Substitutions in a minibinder designed against a Methanocorpusculum STAS domain protein

The target was a STAS domain-containing protein from Methanocorpusculum.

Target sequence: MKISKTVTDSKLILELDGKLDTRSAPEFRRCAESSLDGISAITLNFAKLTYMSSVGLSIILTMKKKLGPAGTLHIINAHGLVREVFEISGFDDLLVKE

Starting minibinder: SEEEIIEALLNSEFFKKIDKLLKELFDARKSGGGGSDDGKDKIKEIIKKLKKLFKEFRKIIDKLFASQ

Folding the sequences together gives this model.
Amino acid sequence: MKISKTVTDSKLILELDGKLDTRSAPEFRRCAESSLDGISAITLNFAKLTYMSSVGLSIILTMKKKLGPAGTLHIINAHGLVREVFEISGFDDLLVKE
Amino acid sequence: SEEEIIEALLNSEFFKKIDKLLKELFDARKSGGGGSDDGKDKIKEIIKKLKKLFKEFRKIIDKLFASQ
């Protein structure tokens, strides 16, 4: 899995390319944990993400918790089966429409 | 600690159950099972099980975040 990171002021954008599974989750976790200092808004771009495990979802929820109530986390371009996972899990409020 | 026990539970058997069903769903969708009645029934059963597990997942996550 490839992760592209962009930081602008206090905004973090991460694009995930490939599959977020048990093998790739540690890389995503390390990237997330090392990137949150000074960050108040996170955008996860799932345009190229084709699979997401429960561990991947847990990392996303941990990022949201670490931002606190004043911070924001949104997911853009989630599609197909990945989008369906958010709908099934009840976390579709993280998804930005279109 | 209790926090360590809860996290170990989340990372072991419970996550394995969810991930097994997610893989089954992805495989069923990929194989085109939605074109037959048997495939549609299998997918509906998988989603029903996932919804129950994610309901429990949310309770665990809410409890962990509330204890912080």
């Amino acid at each position: 899995m490839k992760i592209s990171k962009t930081v602008t002021d206090s905004k973090l954008i991460l694009e995930l390319d490939g599959k977020l599974d048990t093998r790739s989750a540690p890389e995503f976790r390390r990237c997330a944990e090392s990137s949150l200092d000074g960050i108040s808004a996170i955008t996860l771009n799932f345009a190229k993400l084709t699979y997401m495990s429960s561990v991947g979802l847990s990392i996303i929820l941990t990022m949201k918790k670490k931002l606190g109530p004043a911070g924001t986390l949104h997911i853009i371009n989630a599609h197909g089966l990945v989008r369906e996972v958010f709908e099934i899990s009840g976390f579709d409020d993280l998804l930005v429409k279109e | 600690s209790e926090e360590e026990i809860i996290e170990a539970l989340l990372n072991s058997e419970f996550f394995k159950k969810i991930d097994k069903l997610l893989k089954e769903l992805f495989d069923a969708r990929k194989s085109g099972g939605g074109g037959s009645d048997d495939g549609k029934d299998k997918i509906k059963e998988i989603i029903k099980k996932l919804k129950k597990l994610f309901k429990e997942f949310r309770k665990i996550i809410d409890k962990l975040f509330a204890s912080q």

All structures and binding effects described here were computed, and confirming them would take experiments.

The first design changed the binder's Phe26 to Trp and Leu50 to Phe. Phe26, in the second helix, had rested against target Tyr51, Leu81 and Val85, and Leu50, in the third, against target Ile88. The design was predicted to bind far worse than the starting sequence, which remained the working design. No reliable binding position emerged, so the contacts could not explain the loss, although the added bulk may have crowded the interface.

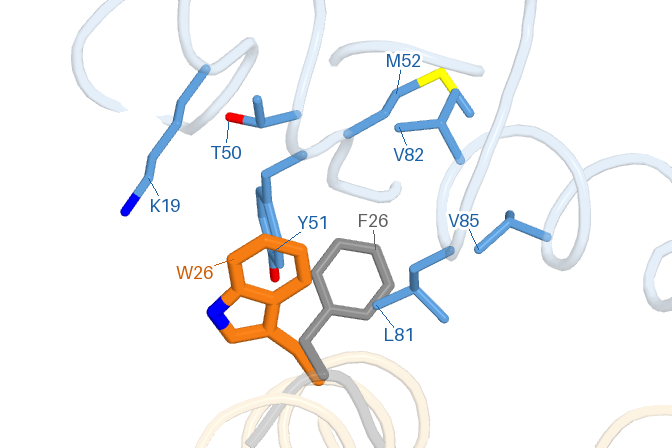
Phe26 to Trp near target Tyr51, Leu81 and Val85, with the old side chain in gray, the new one in orange and target residues in blue. Dashes in these pictures mark polar contacts in a single prediction; the description keeps to bonds found in a majority of the models.

Phe65, late in the binder's third helix and in contact with target Leu61, Thr62 and Lys65, was changed to Thr. Predicted binding was about the same, and the substitution was not kept. Threonine reached only Lys65, while binder Phe57 and Ile61 gained contacts with target Ser54 and Ser58, respectively, perhaps offsetting the missing ring.

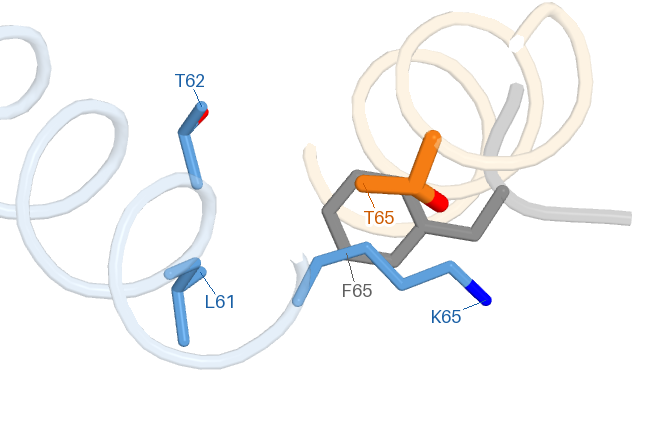
Phe65 to Thr, with target Leu61, Thr62 and Lys65.

The next design paired Phe26 to Trp with Phe65 to Asn, altering the contacts around target Tyr51 and Leu61. It was predicted to bind about as well as the working design and was set aside. Trp26 kept target Tyr51 and Leu81 but lost Val85, and Asn65 only grazed target Lys65. Tryptophan could therefore fit at position 26, casting suspicion on Leu50 to Phe in the first design, though that substitution was never tested alone.

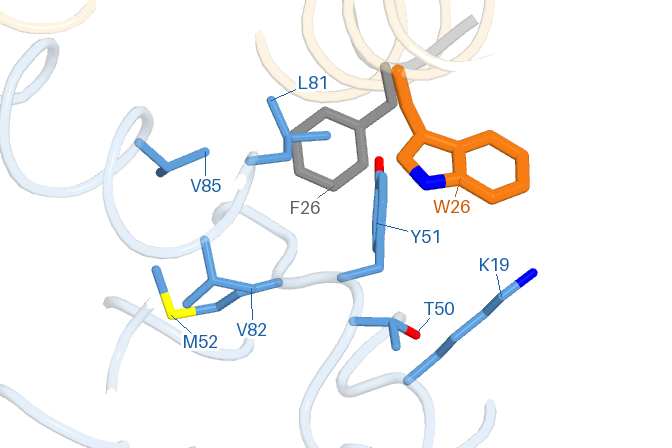
Phe26 to Trp, with target Tyr51, Leu81 and Val85.

The binder's Arg29, which lay against target Leu81 and formed a salt bridge with Glu84, was changed to Asp. Predicted binding hardly moved, and arginine stayed. Asp29 still touched Leu81 but had no salt bridge. New contacts from binder Lys23, Leu25 and Phe26 to target Tyr51, Leu81 and Val82, respectively, may have compensated.

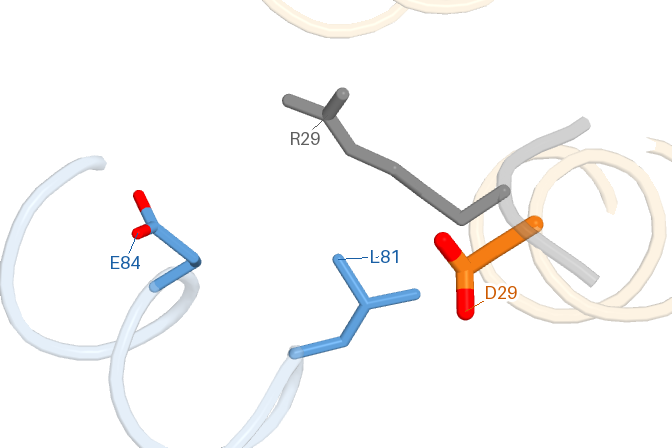
Arg29 to Asp, with target Leu81 and Glu84.

Phe26 to Tyr added a hydroxyl to the binder ring that met target Tyr51, Leu81 and Val85. This design was predicted to bind no better or worse and was not adopted. Like tryptophan, tyrosine retained Tyr51 and Leu81 while losing Val85, suggesting that the site accepted various aromatic rings.

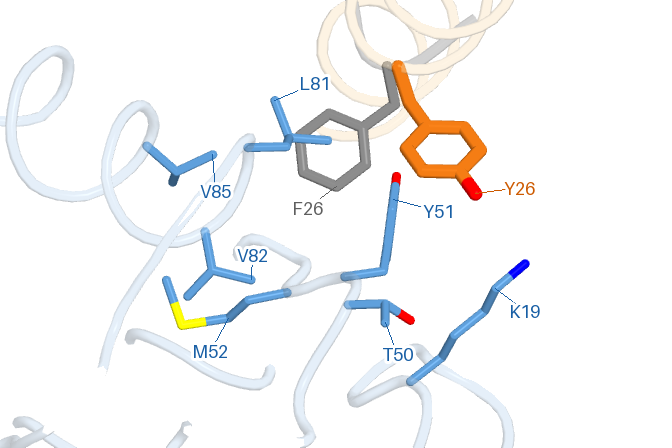
Phe26 to Tyr, with target Tyr51, Leu81 and Val85.

Ile18 to Phe enlarged a residue in the binder's second helix that touched target Ser54. The result was predicted to bind more weakly, so isoleucine was retained. Phe18 still met Ser54, and binder Glu3 and Glu7 gained salt bridges to target Lys66 and Arg29, respectively. These contacts did not explain the decline, though the ring may have been awkward to accommodate.

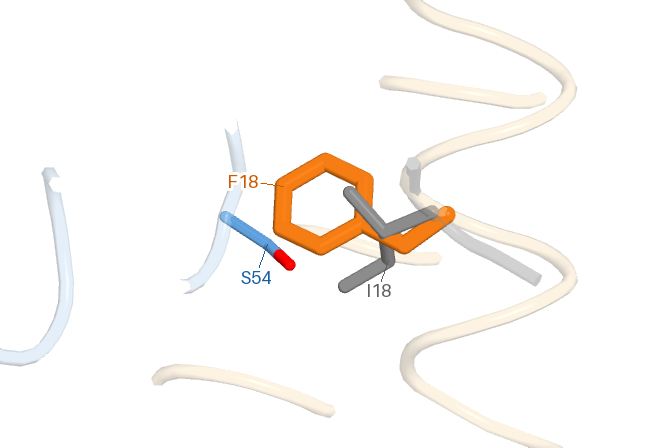
Ile18 to Phe, with target Ser54.

Lys30 to Leu removed a charge from the binder's second helix, at a position with no consistent target contact. Predicted binding was essentially unchanged, as was the working design. Leucine made no lasting contact either, which probably accounted for the lack of effect.

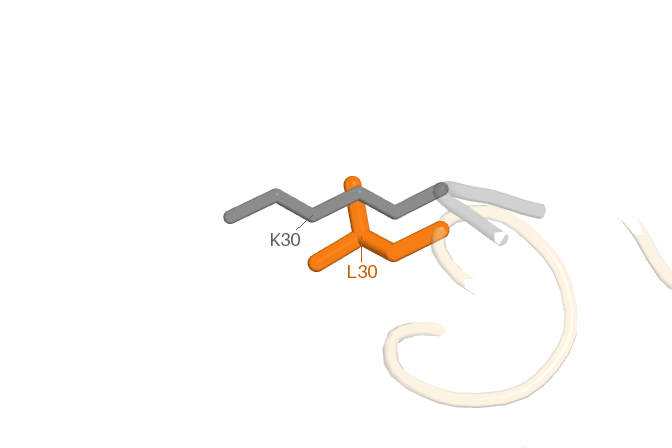
Lys30 to Leu, with no target residue close enough to be drawn.

Ile47 to Arg and Ile61 to Phe were then combined in the binder's third helix. Ile47 had touched target Ile88, while Ile61 had only brushed target Leu61. The pair was predicted to bind about equally well and was not carried forward. Arg47 kept Ile88 and formed a salt bridge with target Glu84, and Phe61 lay against target Ser58 and Leu61. The additional contacts brought no evident net benefit.

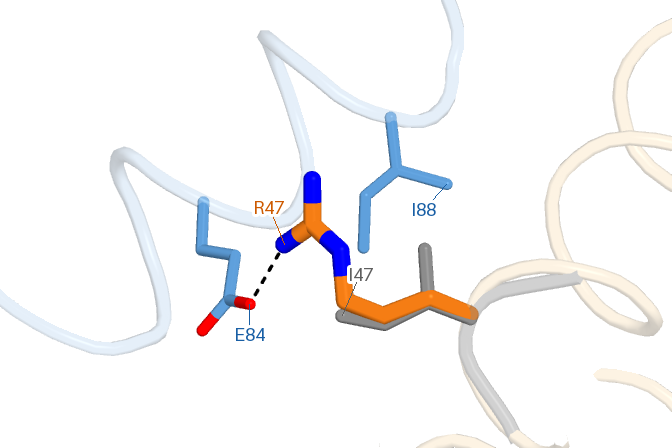
Ile47 to Arg, with target Glu84 and Ile88.

Asp19 to His replaced a residue of the binder's second helix that sat against target Ser53 and Ser54 and hydrogen-bonded to Ser54, including its backbone. The design was predicted to bind worse and was dropped. Histidine made only glancing contact with target Thr22 and Ser54, the hydrogen bonds disappeared, and binder Ile18 lost Ser54. Because Ser54 lies at the start of a target helix, where backbone NH groups are exposed, a compact carboxylate was probably the better partner.

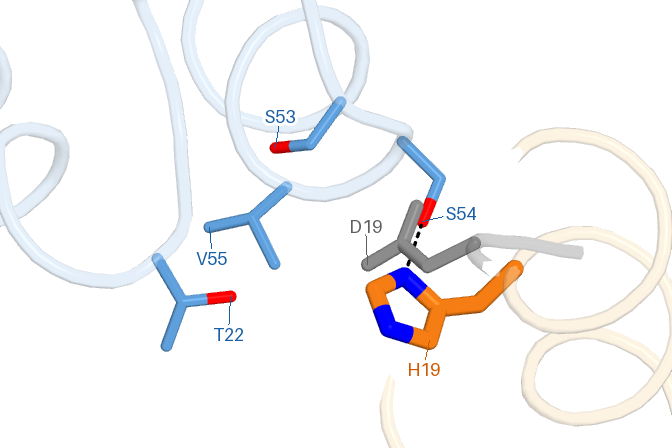
Asp19 to His, with target Thr22, Ser53, Ser54 and Val55.

Another design combined Ile61 to Met with Gln68 to Met. Binder Ile61 had scarcely reached target Leu61, and the terminal Gln68 had no consistent partner. This combination was predicted to bind more tightly and became the working design. Met61 settled against target Ser58, and Met68 against target Lys65 and Lys66. Flexible nonpolar side chains may have suited this surface, including the hydrocarbon stems of the lysines, but neither substitution could be credited separately.

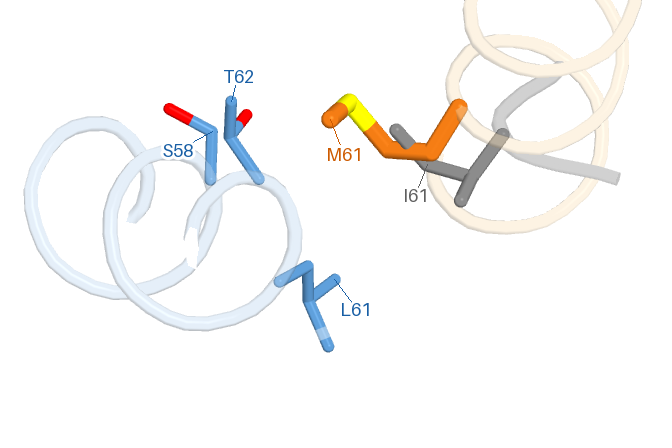
Ile61 to Met, with target Ser58, Leu61 and Thr62.

Phe15 to Met and Leu25 to Trp followed, both in the binder's second helix. Phe15 had lightly touched target Ser54, Val55 and Ser58, and Leu25 had met target Leu81. The design was predicted to bind better, and both substitutions were carried forward. Met15 fitted against Ser54 and Val55, while Trp25 spanned target Leu81, Glu84 and Ile88. Binder Asp19 gained a hydrogen bond to the Val55 backbone, and binder Glu3 and Leu10 engaged the target's Arg29, although binder Leu22 lost target Val85 and Met68 lost Lys66. Closer seating at position 15, broader coverage at 25, or both could have produced the gain.

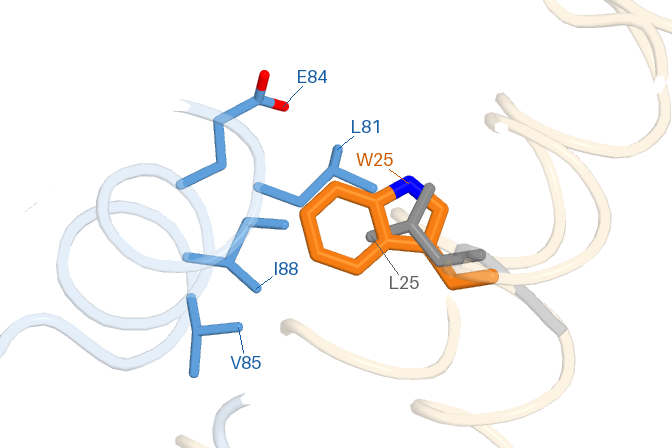
Leu25 to Trp, with target Leu81, Glu84, Val85 and Ile88.

Leu22 to Phe was combined with Trp25 to Glu. In the working design, Leu22 touched target Ser53, and Trp25 covered target Leu81, Glu84 and Ile88. Binding was predicted to be much weaker, and both were discarded. Phe22 met target Val85 in place of Ser53, while Glu25 lost the ring's contacts and placed a negative charge near Glu84. The contacts of binder Glu3 and Leu10 with target Arg29 also disappeared. Repulsion and lost nonpolar coverage were plausible causes, but Phe22 may have contributed.

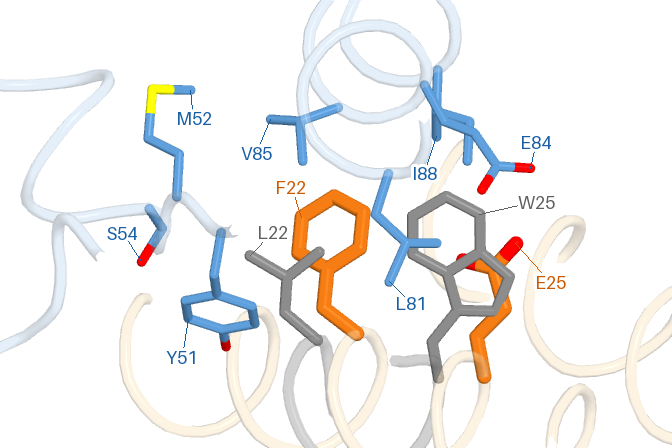
Trp25 to Glu and Leu22 to Phe, with target Tyr51, Ser54, Leu81, Glu84, Val85 and Ile88.

Lys30 to Leu was tried again, now in a binder whose Lys30 lay near the similarly charged target Lys19. The resulting design was predicted to bind more tightly and became the working design. Leu30 rested on target Leu81, and binder Leu22 regained target Val85. The substitution probably relieved repulsion while adding nonpolar contact. Its earlier neutrality suggested that the intervening changes had brought position 30 within reach of the target.

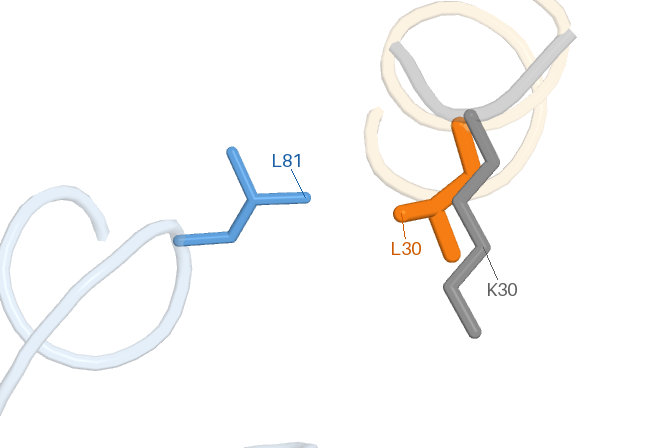
Lys30 to Leu, with target Leu81.

Arg29 to Asn was next paired with Phe65 to Leu. Binder Arg29 touched target Leu81 and formed a salt bridge with Glu84, while Phe65 met target Leu61, Thr62 and Lys65. The pair was predicted to bind worse and was not retained. Asn29 kept Leu81 without the salt bridge, and Leu65 lost Thr62 but preserved the other contacts, including a backbone hydrogen bond to Lys65. Either loss could have mattered.

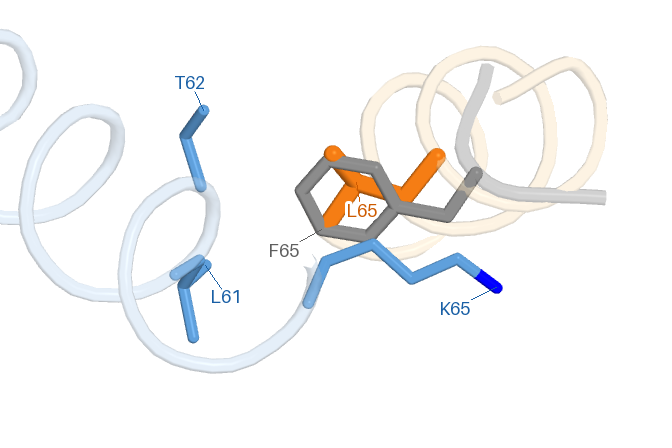
Phe65 to Leu, with target Leu61, Thr62 and Lys65.

Arg29 to Asn was then made alone, again replacing the binder's partner for target Leu81 and Glu84. It too was predicted to bind more weakly, so arginine remained. Only the salt bridge was lost, and this substitution could account for the preceding decline without Phe65 to Leu. Since aspartate had been tolerated in the starting sequence, the bridge's value apparently depended on the surrounding interface, and no compensating contacts appeared here.

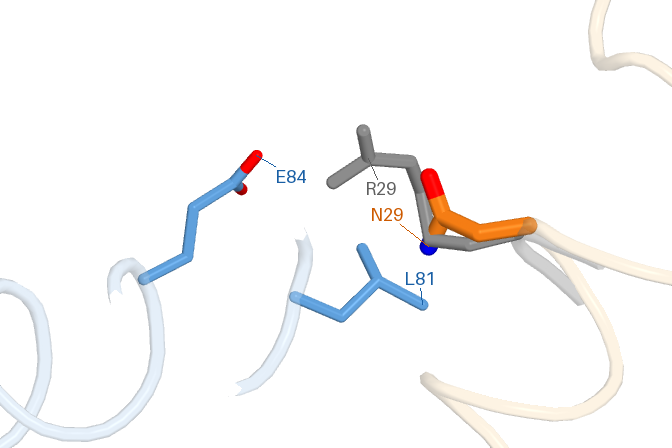
Arg29 to Asn, with target Leu81 and Glu84.

Ile47 to Val shortened a binder side chain that by now only skimmed target Ile88. Predicted binding stayed level, and the working design stood. Val47 lay against Ile88, and binder Leu10 gained target Ile59. As with arginine earlier, the result suggested a permissive position.

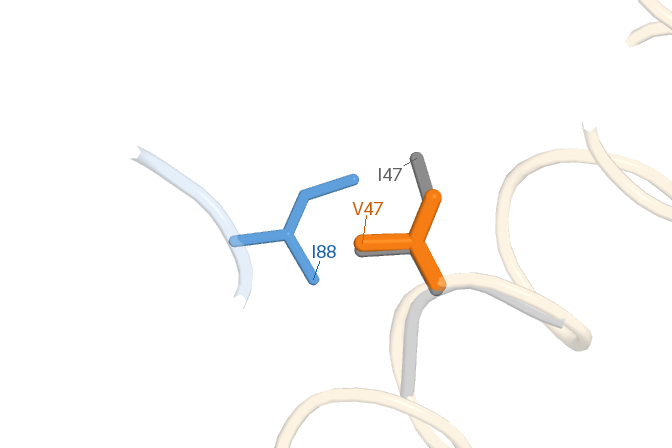
Ile47 to Val, with target Ile88.

Gly39 to Thr added a side chain near the start of the binder's third helix, where there was no persistent target contact. The design was predicted to bind much as before and was not kept. Threonine likewise found no partner, consistent with a site outside the interface.

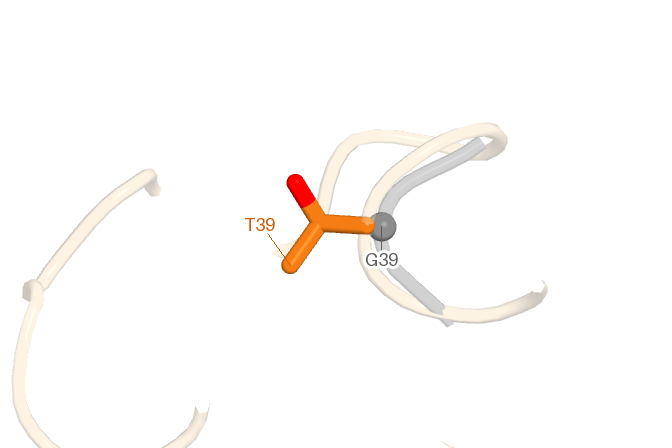
Gly39 to Thr, with no target residue near enough to be shown.

Lys23 to Arg and Ser31 to Ala were made together in the binder's second helix. Lys23 lay against target Tyr51 and shared a backbone hydrogen bond with it, whereas Ser31 had no regular contact. Predicted binding was similar, and neither was adopted. Arg23 preserved both interactions, though near the positive target Lys19, and Ala31 remained unengaged. The largely conserved contacts probably explained the result.

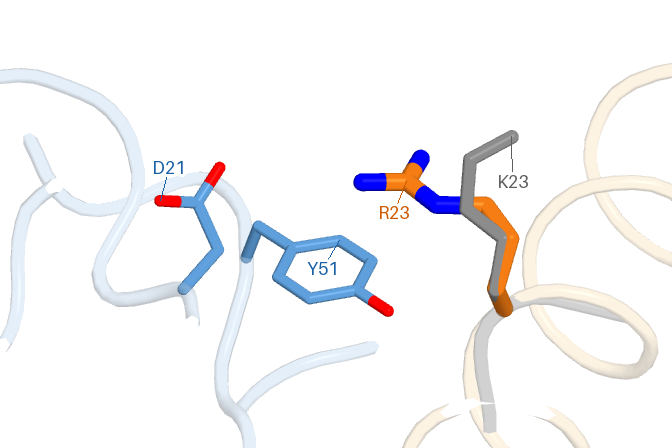
Lys23 to Arg, with target Asp21 and Tyr51.

Phe26 to Asp and Phe65 to Ile replaced the binder rings that met target Tyr51, Leu81 and Val85, and target Leu61, Thr62 and Lys65, respectively. This design was predicted to bind far worse and was discarded. Asp26 formed a salt bridge with target Lys19 and still touched Tyr51 and Leu81, but lost Val85. Ile65 only grazed Lys65, and binder Glu3, Glu7 and Leu10 lost target Arg29. Earlier tolerance of smaller residues at position 65 pointed toward the charge placed on a nonpolar patch at 26, although the two effects were not separated.

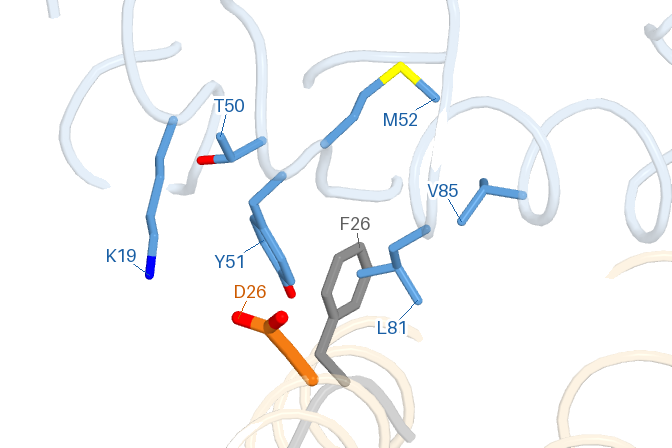
Phe26 to Asp, with target Lys19, Tyr51, Leu81 and Val85.

The best design carried Phe15 to Met, Leu25 to Trp, Lys30 to Leu, Ile61 to Met and Gln68 to Met. It was predicted to bind far better than the starting sequence, with a confidently modelled interface.

Final minibinder: SEEEIIEALLNSEFMKKIDKLLKEWFDARLSGGGGSDDGKDKIKEIIKKLKKLFKEFRKIMDKLFASM

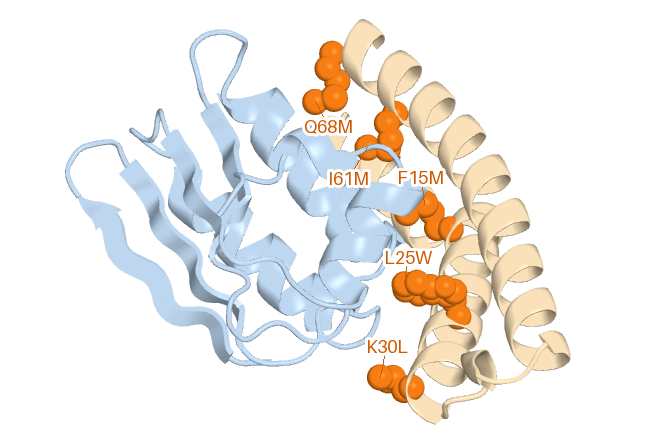
The whole final complex, with the target in pale blue, the binder in pale orange and side chains that differ from the start as orange spheres.

Overall, the predictions favored nonpolar coverage of target Tyr51, Leu81, Val85 and Ile88, with an aromatic residue at binder position 26, tryptophan at 25 and leucines at 22, 30 and 50. They also favored Asp19 hydrogen-bonding to target Ser54 and Val55, flanked by Met15 and Ile18, and, in the improved binder, Arg29 paired with target Glu84. Methionines at 61 and 68 were favored as a pair along target Ser58, Leu61 and Lys65. Binder Phe54, Phe57 and Arg58 covered the region around target Leu57 and Ser89 to Phe91, and Glu3, Glu7 and Leu10 engaged target Arg29, but none of these was varied. Positions 47 and 65 appeared more forgiving.

The predictions argued against phenylalanine at binder position 18, histidine at 19 and a positive charge at 30 when it approached target Lys19. Less certainly, because these changes came in pairs, they disfavored acidic residues at 25 or 26 and phenylalanine at 22 or 50.